Engineer: What surface does this antibody Fv cover, and what are we starting from?

Analyst: A mostly helical face of a DUF2059 domain-containing protein from Aquimarina. Every structure and outcome here is predicted, with no binding measurements behind it.

Engineer: The target sequence is: MKNRFIGLVLFFIISLQSIAQQPTLTESVTQYLNINGTTEQYEHAVSSLLVMLKQQYASKNVPDTVWDELSQHKPTAINQIKAMLVSAYRSHFDQVEINDMIDFYKTPTGQQMIKDQTKLTQEDRDKMSFFYNSPTGKKILDESDALNKSVSEISENWSRGLYKSMTALLAEKGYVL

The starting Fv is: VH: QVQLQQSGPELVRPGASVKMSCKASGYFFLFSKIHWVKQRPGQALEWIGMIKTYIDKVTLNQKFRGKATLNVDKSSNTAYMQLSSLTSEDSAVYYCARYKGSKLYWGQGTTLTVSS VL: DIQMTQSPASLSASVGETVTITCRASENVYYRLTWYQQKQGKSPQLLVYNFFKLGEGVPSRFSGSGSGTQFSLKINSLQPEDFGGYFCQHYYLSFWTFGGGTKLEVK

Computed backbone of the complex, before any changes:
Amino acid sequence: MKNRFIGLVLFFIISLQSIAQQPTLTESVTQYLNINGTTEQYEHAVSSLLVMLKQQYASKNVPDTVWDELSQHKPTAINQIKAMLVSAYRSHFDQVEINDMIDFYKTPTGQQMIKDQTKLTQEDRDKMSFFYNSPTGKKILDESDALNKSVSEISENWSRGLYKSMTALLAEKGYVL
Amino acid sequence: QVQLQQSGPELVRPGASVKMSCKASGYFFLFSKIHWVKQRPGQALEWIGMIKTYIDKVTLNQKFRGKATLNVDKSSNTAYMQLSSLTSEDSAVYYCARYKGSKLYWGQGTTLTVSS
Amino acid sequence: DIQMTQSPASLSASVGETVTITCRASENVYYRLTWYQQKQGKSPQLLVYNFFKLGEGVPSRFSGSGSGTQFSLKINSLQPEDFGGYFCQHYYLSFWTFGGGTKLEVK
């Protein structure tokens, strides 16, 4: 009894699964700054600078269209501060540590810390304690002094440069204090 | 050096409200967390709360909920604290403070006297 | 809520003595602890931050130590200018907690 198999020509479409490239350290730090609330913090800082400038220029009758044009520079300003902060974070943390930090801030506990820390439960505090006892958590604490100093200096220099850039744009349009 | 200049002494009646100020020198009050602290004569410091100047977000010690209100005026680099329904227990020196890096810088204090 | 218990509340000592002031946290503290000196009628002045680091211009006779829930400020060879108030501060995120303070007086 012979079994005969008829050969079928099958075209296998090799799905190139996106071999998910592991994110670079730069990409991972960028994600961390977005998820930990830092990016939003600087977005609000740019908006606050524009409010301050509107008040300073109140007597100059600057049209709203000029203010709208200045606000279009916000994405560029945010990208500049993020690039500088990424550089600072990369000097203090490796890929594993940044991944652990991202994973923690993705949790409901991590998000509640950003949203309203007065509403942290005992369960939240226990999860925080567990994280900060980890090797990564201890590294965050050990590096925090140097990192906070670097971030403060970066933020001050960036804000000064942004103020100067915005006042220069106003001057180009004929508005001077 | 970051300087925090606080408003002058206040003498007020029980039941009134008072508003005190904390003005930052330098360019960028906009990135500050301004903390407020109470100290009664001869007593320990008490943390009142903090305001993130860049988003106007306030975190208060629950003891001061309904007592203290924290605000900022971004155009003048000035933080404000209002105390309401004053009693003699509110008589204290009030400090503002902020970080630069990991170092904490204090204002000179505002003395509040609540007298009948 | 984390509570800070500072001891002693008052302490008498002579110039040249070594003293130790202690703060205890009610829970395991993995975060920063700071020590301040406060003269009467003045704002606090930084002594020790980030557990063990001396503030700018602070004499080396001051030192911080501790871990977990127990922290100490040590003052070696007291000088006349060292008499005054001392307190610890713990902070986590935006929350601050102060120790009750220690009044260091000349004997």

Analyst: Numbering runs sequentially along each chain. H: and L: mark the antibody's heavy and light chains; target residues have no prefix. Each step mutates the incumbent, the best design so far, which stays unless beaten.

Engineer: Is H:F31L/H:Y54W predicted to outperform the starting design?

Analyst: Yes, by far, and it becomes the incumbent. In CDR-H1, H:Leu31 keeps Tyr42 and Ala45 but trades Trp158 for Gln41. In CDR-H2, H:Trp54 loses the tyrosine's hydrogen bond to Gln41, lies against Gln41 and His44, and keeps a backbone hydrogen bond to Ser48. The broader ring may cover this helix better, though either mutation could be responsible.

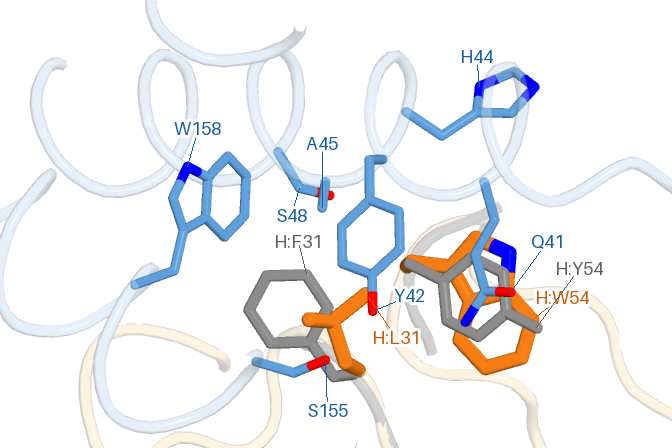
H:F31L/H:Y54W near Gln41, Tyr42 and His44, with old side chains gray, new ones orange and target residues blue. Dashes in these pictures mark polar contacts in a single prediction; the discussion ignores those that don't recur across predictions.

Engineer: Does L:Y30H/L:N50I improve modelled binding, or is it a liability?

Analyst: Neither; it's neutral. L:His30 in CDR-L1 meets Ser129 as tyrosine does. L:Ile50 in CDR-L2 swaps a faint touch on Ser144 for hydrophobic contact with Leu141, without net benefit.

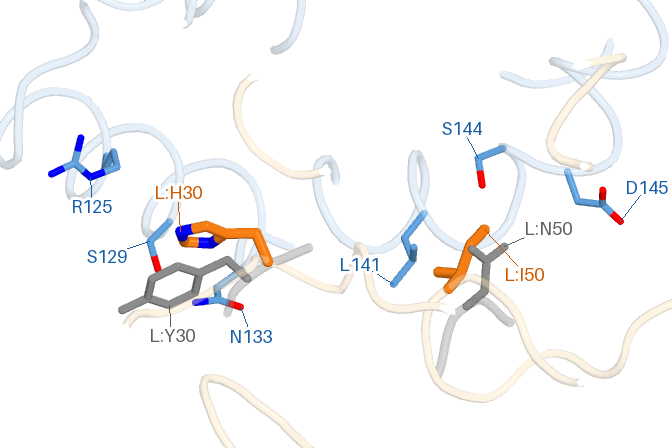
L:Y30H/L:N50I with Ser129, Leu141 and Ser144.

Engineer: With H:S102L/L:N50L, should the binder become less sticky?

Analyst: Yes, much less, by prediction. H:Ser102 in CDR-H3 hydrogen-bonds to Asp145 and Asn148; leucine reaches both but cannot bond through its side chain, a plausible cost. L:Leu50, like asparagine, only grazes Ser144.

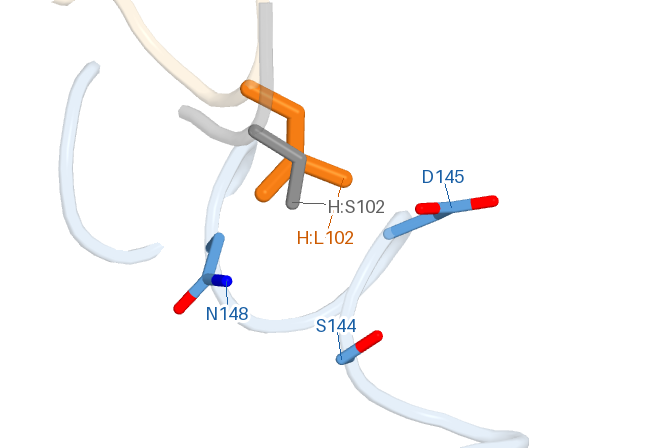
H:S102L with Asp145 and Asn148.

Engineer: Does H:F28L/L:Y49R outperform the incumbent?

Analyst: No, their predicted binding is alike. In CDR-H1, H:Leu28 keeps Tyr163 but loses Arg160. In the framework, L:Arg49 replaces a hydrogen bond to Asp145 with a salt bridge, preserving a polar partner for the acid.

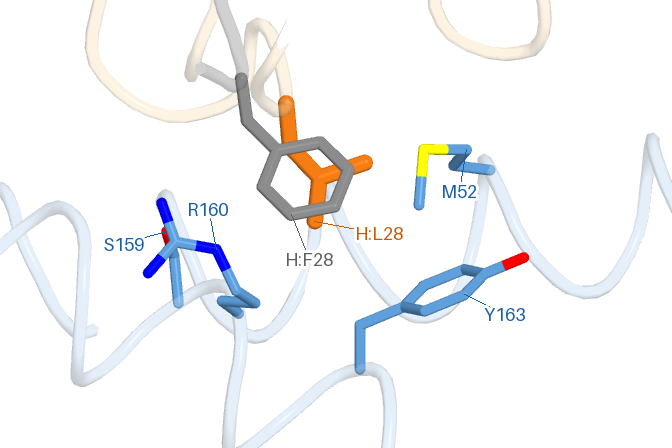
H:F28L with Arg160 and Tyr163.

Engineer: Is H:W54Y/L:Y30F an improvement or a liability?

Analyst: A predicted liability. H:Tyr54 keeps Gln41 but loses His44 and the Ser48 backbone bond, while L:Phe30 still meets Ser129. That suggests the heavy-chain mutation is the costly one.

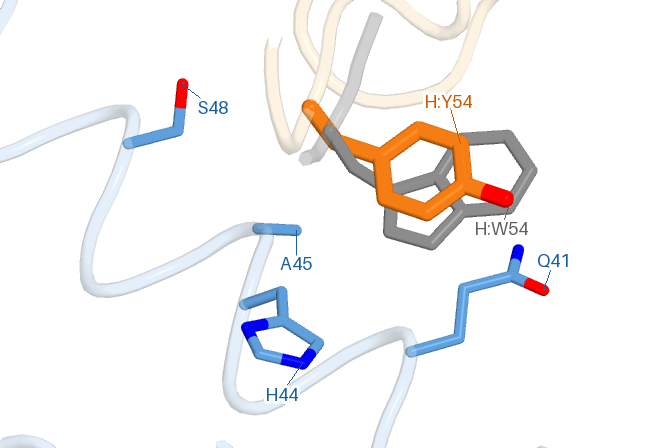
H:W54Y with Gln41, His44 and Ser48.

Engineer: Does H:G101V/H:S102N make it less sticky?

Analyst: Yes, in the model. H:Gly101 skims Asn148, Lys149 and Ser152, whereas valine rests against Lys149. H:Asn102 bonds to Asp145 but no longer Asn148. Added bulk may unsettle CDR-H3.

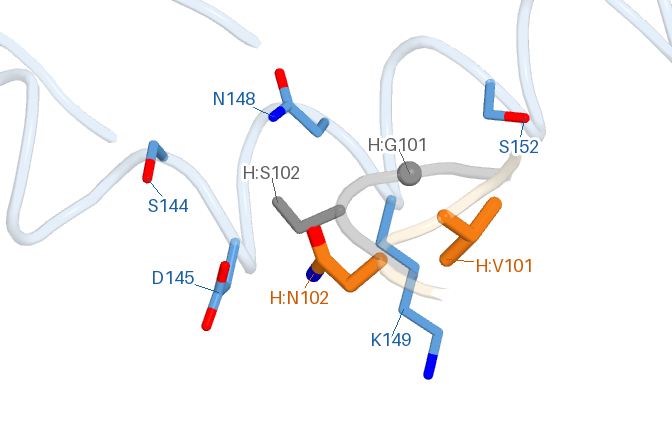
H:G101V/H:S102N with Asp145, Asn148 and Lys149.

Engineer: Can H:S102Y/L:Y31D beat the incumbent?

Analyst: No, they are expected to perform alike. H:Tyr102 loses serine's hydrogen bonds and merely brushes Asp145. L:Asp31 in CDR-L1 comes within reach of Leu141 and Ser144, where tyrosine has no steady contact. The contacts don't explain the tie, but serine's bonds appear dispensable in this combination.

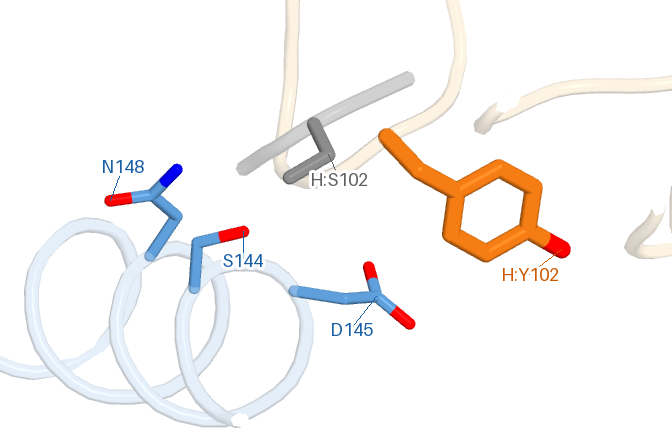
H:S102Y with Asp145 and Asn148.

Engineer: Does H:Y27R/H:L30M help or hurt?

Analyst: It hurts predicted binding badly. In CDR-H1, H:Arg27 shifts a marginal contact from Glu156 to Tyr163, and H:Met30 keeps Leu49 but loses Ser48. L:Tyr92 also leaves Arg125. Flexible chains may support this loop less well than a ring and a branched side chain.

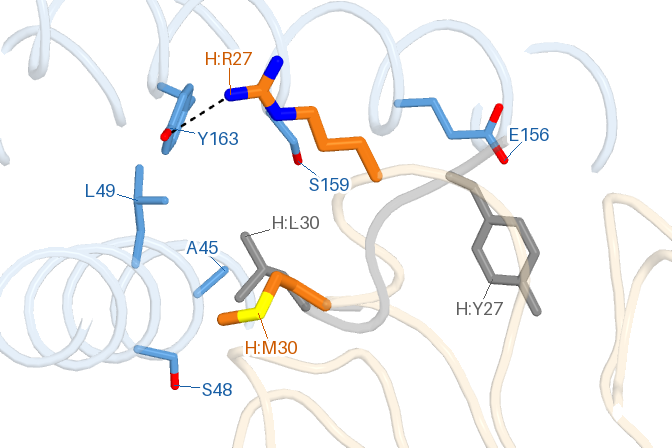
H:Y27R/H:L30M with Ser48, Leu49 and Tyr163.

Engineer: And is it less sticky with H:S102Q/L:F95H?

Analyst: Yes, far less in the prediction. H:Gln102 touches Asp145 without serine's hydrogen bonds. In CDR-L3, the more polar L:His95 loses phenylalanine's contact with Thr118, and L:Tyr92 again leaves Arg125. Either mutation could be at fault.

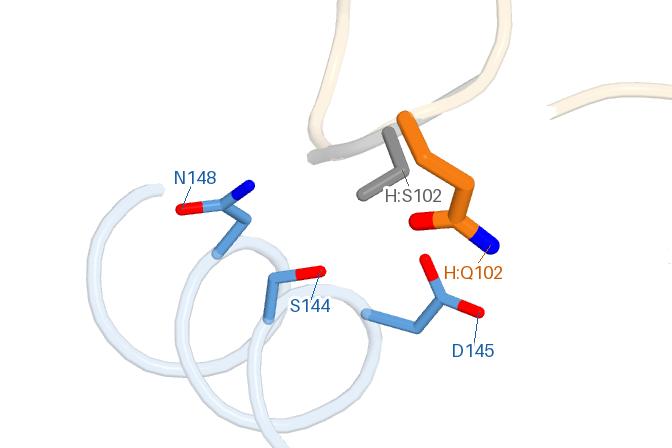
H:S102Q with Asp145 and Asn148.

Engineer: Does H:L30E/L:S94A outperform the incumbent?

Analyst: No, it is predicted to underperform heavily, and its placement is too uncertain to read contacts. H:Leu30 lies against Ser48 and Leu49, where a charge is probably unwelcome. L:Ser94 bonds to Gln117 through its backbone, which alanine could in principle do too.

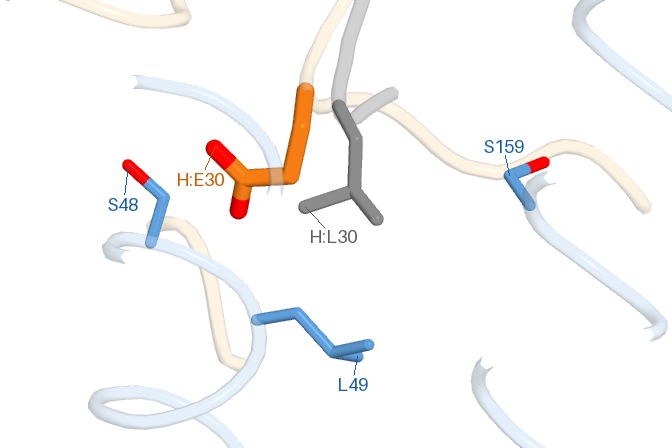
H:L30E with Ser48 and Leu49.

Engineer: Is H:F28R/L:Y49F a gain or a liability?

Analyst: A large modelled liability. H:Arg28 abandons Arg160 and Tyr163 for Ser152 and Glu156, perhaps repelled by Arg160. L:Phe49 stays against Asp145 but lacks the hydroxyl that bonds to it.

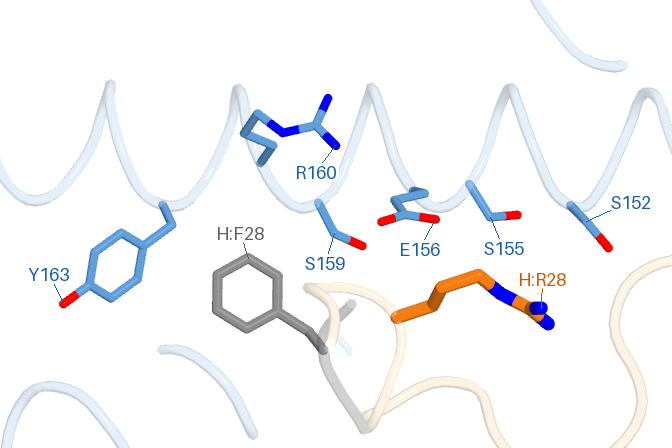
H:F28R with Glu156, Arg160 and Tyr163.

Engineer: Does stickiness fall with H:G101N/L:K53R?

Analyst: Yes, it is expected to. H:Asn101 leans on Lys149, as valine does. L:Arg53 in CDR-L2 turns lysine's slight contact with Asp145 into a salt bridge, but L:Tyr49 loses its bond there. Both replacements of H:Gly101 accompany losses, hinting that space is tight.

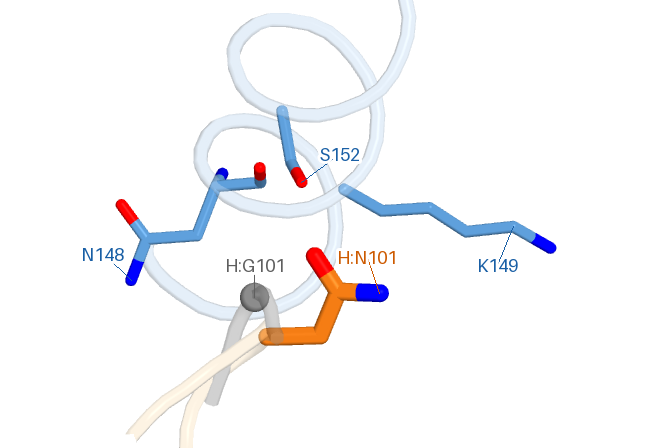
H:G101N with Asn148, Lys149 and Ser152.

Engineer: Does L:Y30F/L:F95L outperform the incumbent?

Analyst: Yes, it is predicted to, and it takes over. L:Phe30 adds Met128 and Tyr132 to Ser129, neighbors that suit a nonpolar ring. L:Leu95 only grazes Gln117 and Thr118, with less hold on Thr118 than phenylalanine. L:Y30F also appears in the earlier loss with H:W54Y, so it cannot take sole credit.

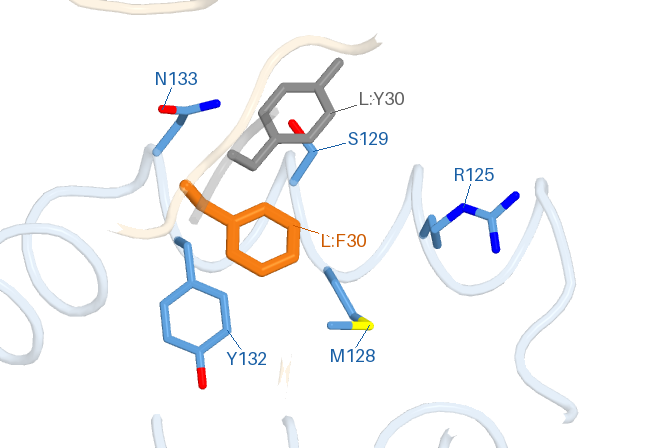
L:Y30F with Met128, Ser129 and Tyr132.

Engineer: Does H:I55N/H:V58A improve binding or impair it?

Analyst: It improves predicted binding and becomes the incumbent. In CDR-H2, H:Asn55 meets His44 just as isoleucine does, and neither valine nor alanine at H:58 has a steady target contact. The contacts leave the gain unexplained.

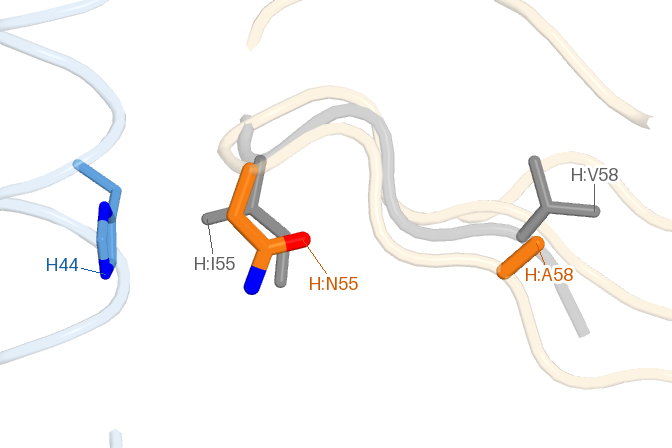
H:I55N/H:V58A with His44.

Engineer: With H:F28L/H:W54Y, does it become less sticky?

Analyst: Yes, by prediction. H:Leu28 keeps Met52 and Tyr163, and H:Tyr54 keeps all of tryptophan's partners. Elsewhere, L:Phe30 loses Met128, L:Tyr31 loses Tyr132 and H:Ser102 loosens against Asp145. H:F28L is part of an earlier tie and H:W54Y of an earlier loss, so I suspect the smaller ring at H:54.

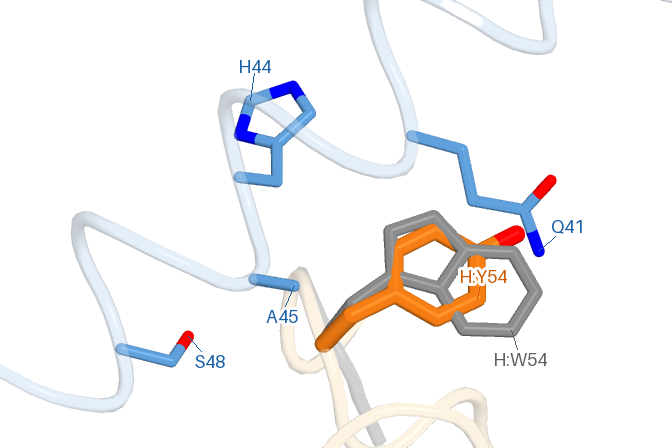
H:W54Y with Gln41, His44, Ala45 and Ser48.

Engineer: Does H:Y27N/H:L30I outperform the incumbent?

Analyst: No, modelled binding is about equal. H:Asn27 gives up tyrosine's contact with Arg160 and Tyr163, only skimming Ser159 and Arg160. H:Ile30 keeps Leu49 and trades Ser48 for Ala45, so another branched hydrophobe seems acceptable.

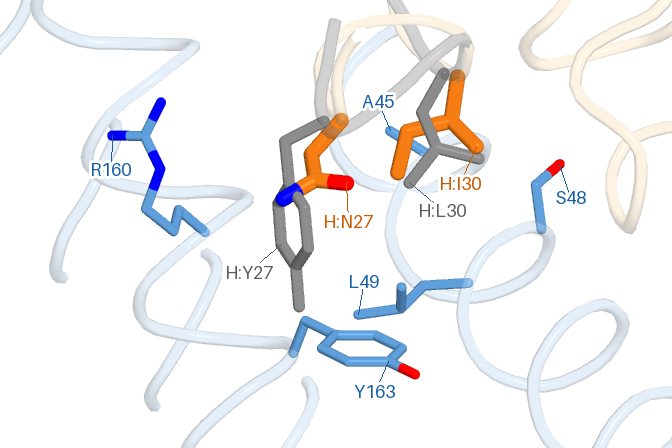
H:Y27N/H:L30I with Ala45, Leu49 and Arg160.

Engineer: Is L:E27D/L:L93E an asset or a liability?

Analyst: A predicted liability. In CDR-L1, the shorter L:Asp27 still bonds to Gln122, but loses the Arg125 salt bridge and sits near the like-charged Asp126. In CDR-L3, L:Glu93 hydrogen-bonds to Gln117 but gives up leucine's hydrophobic contact with Met113. Both could contribute.

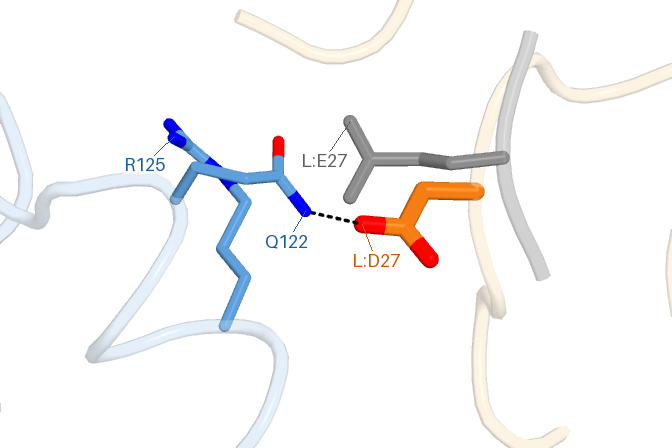
L:E27D with Gln122 and Arg125.

Engineer: Which design comes out best overall?

Analyst: The one carrying H:F31L/H:Y54W/H:I55N/H:V58A/L:Y30F/L:F95L, with a confidently modelled interface and far better predicted binding than the start.

Its sequence is: VH: QVQLQQSGPELVRPGASVKMSCKASGYFFLLSKIHWVKQRPGQALEWIGMIKTWNDKATLNQKFRGKATLNVDKSSNTAYMQLSSLTSEDSAVYYCARYKGSKLYWGQGTTLTVSS VL: DIQMTQSPASLSASVGETVTITCRASENVFYRLTWYQQKQGKSPQLLVYNFFKLGEGVPSRFSGSGSGTQFSLKINSLQPEDFGGYFCQHYYLSLWTFGGGTKLEVK

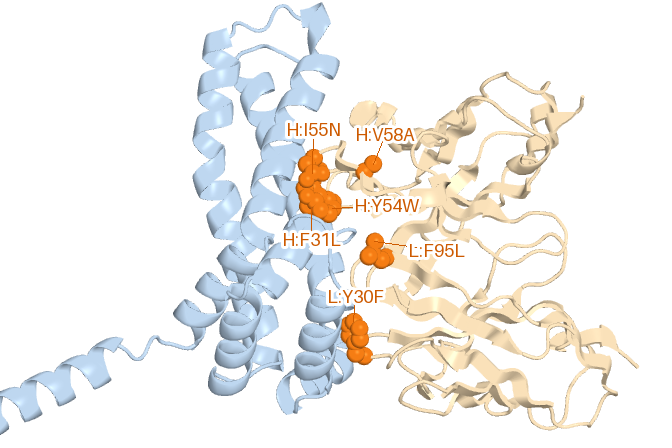
The final complex, with the target pale blue, the binder pale orange and side chains that differ from the start as orange spheres.

Engineer: So what does this target want from a binder?

Analyst: Every mutation comes paired, so individual preferences are inferences. Along the helix from Gln41 to Met52, the predictions favor tryptophan at H:54, leucine at H:31 and a branched hydrophobe at H:30, with a nonpolar H:28 reaching Tyr163. They favor L:Phe30 against Met128 and Tyr132, and L:Leu93 against Met113. H:Asn55, H:Ala58 and L:Leu95 accompany gains for unclear reasons.

The favored polar contacts are H:Lys100 with Glu156, a pairing never varied, L:Glu27 with Arg125, and tyrosine or arginine at L:49 with Asp145. Glycine at H:101 and serine at H:102 are the safest choices, although H:Tyr102 ties in one pairing. The predictions discourage adding charge at H:28, H:30 or L:93, shortening L:Glu27, enlarging H:Gly101 and shrinking H:Trp54 to tyrosine.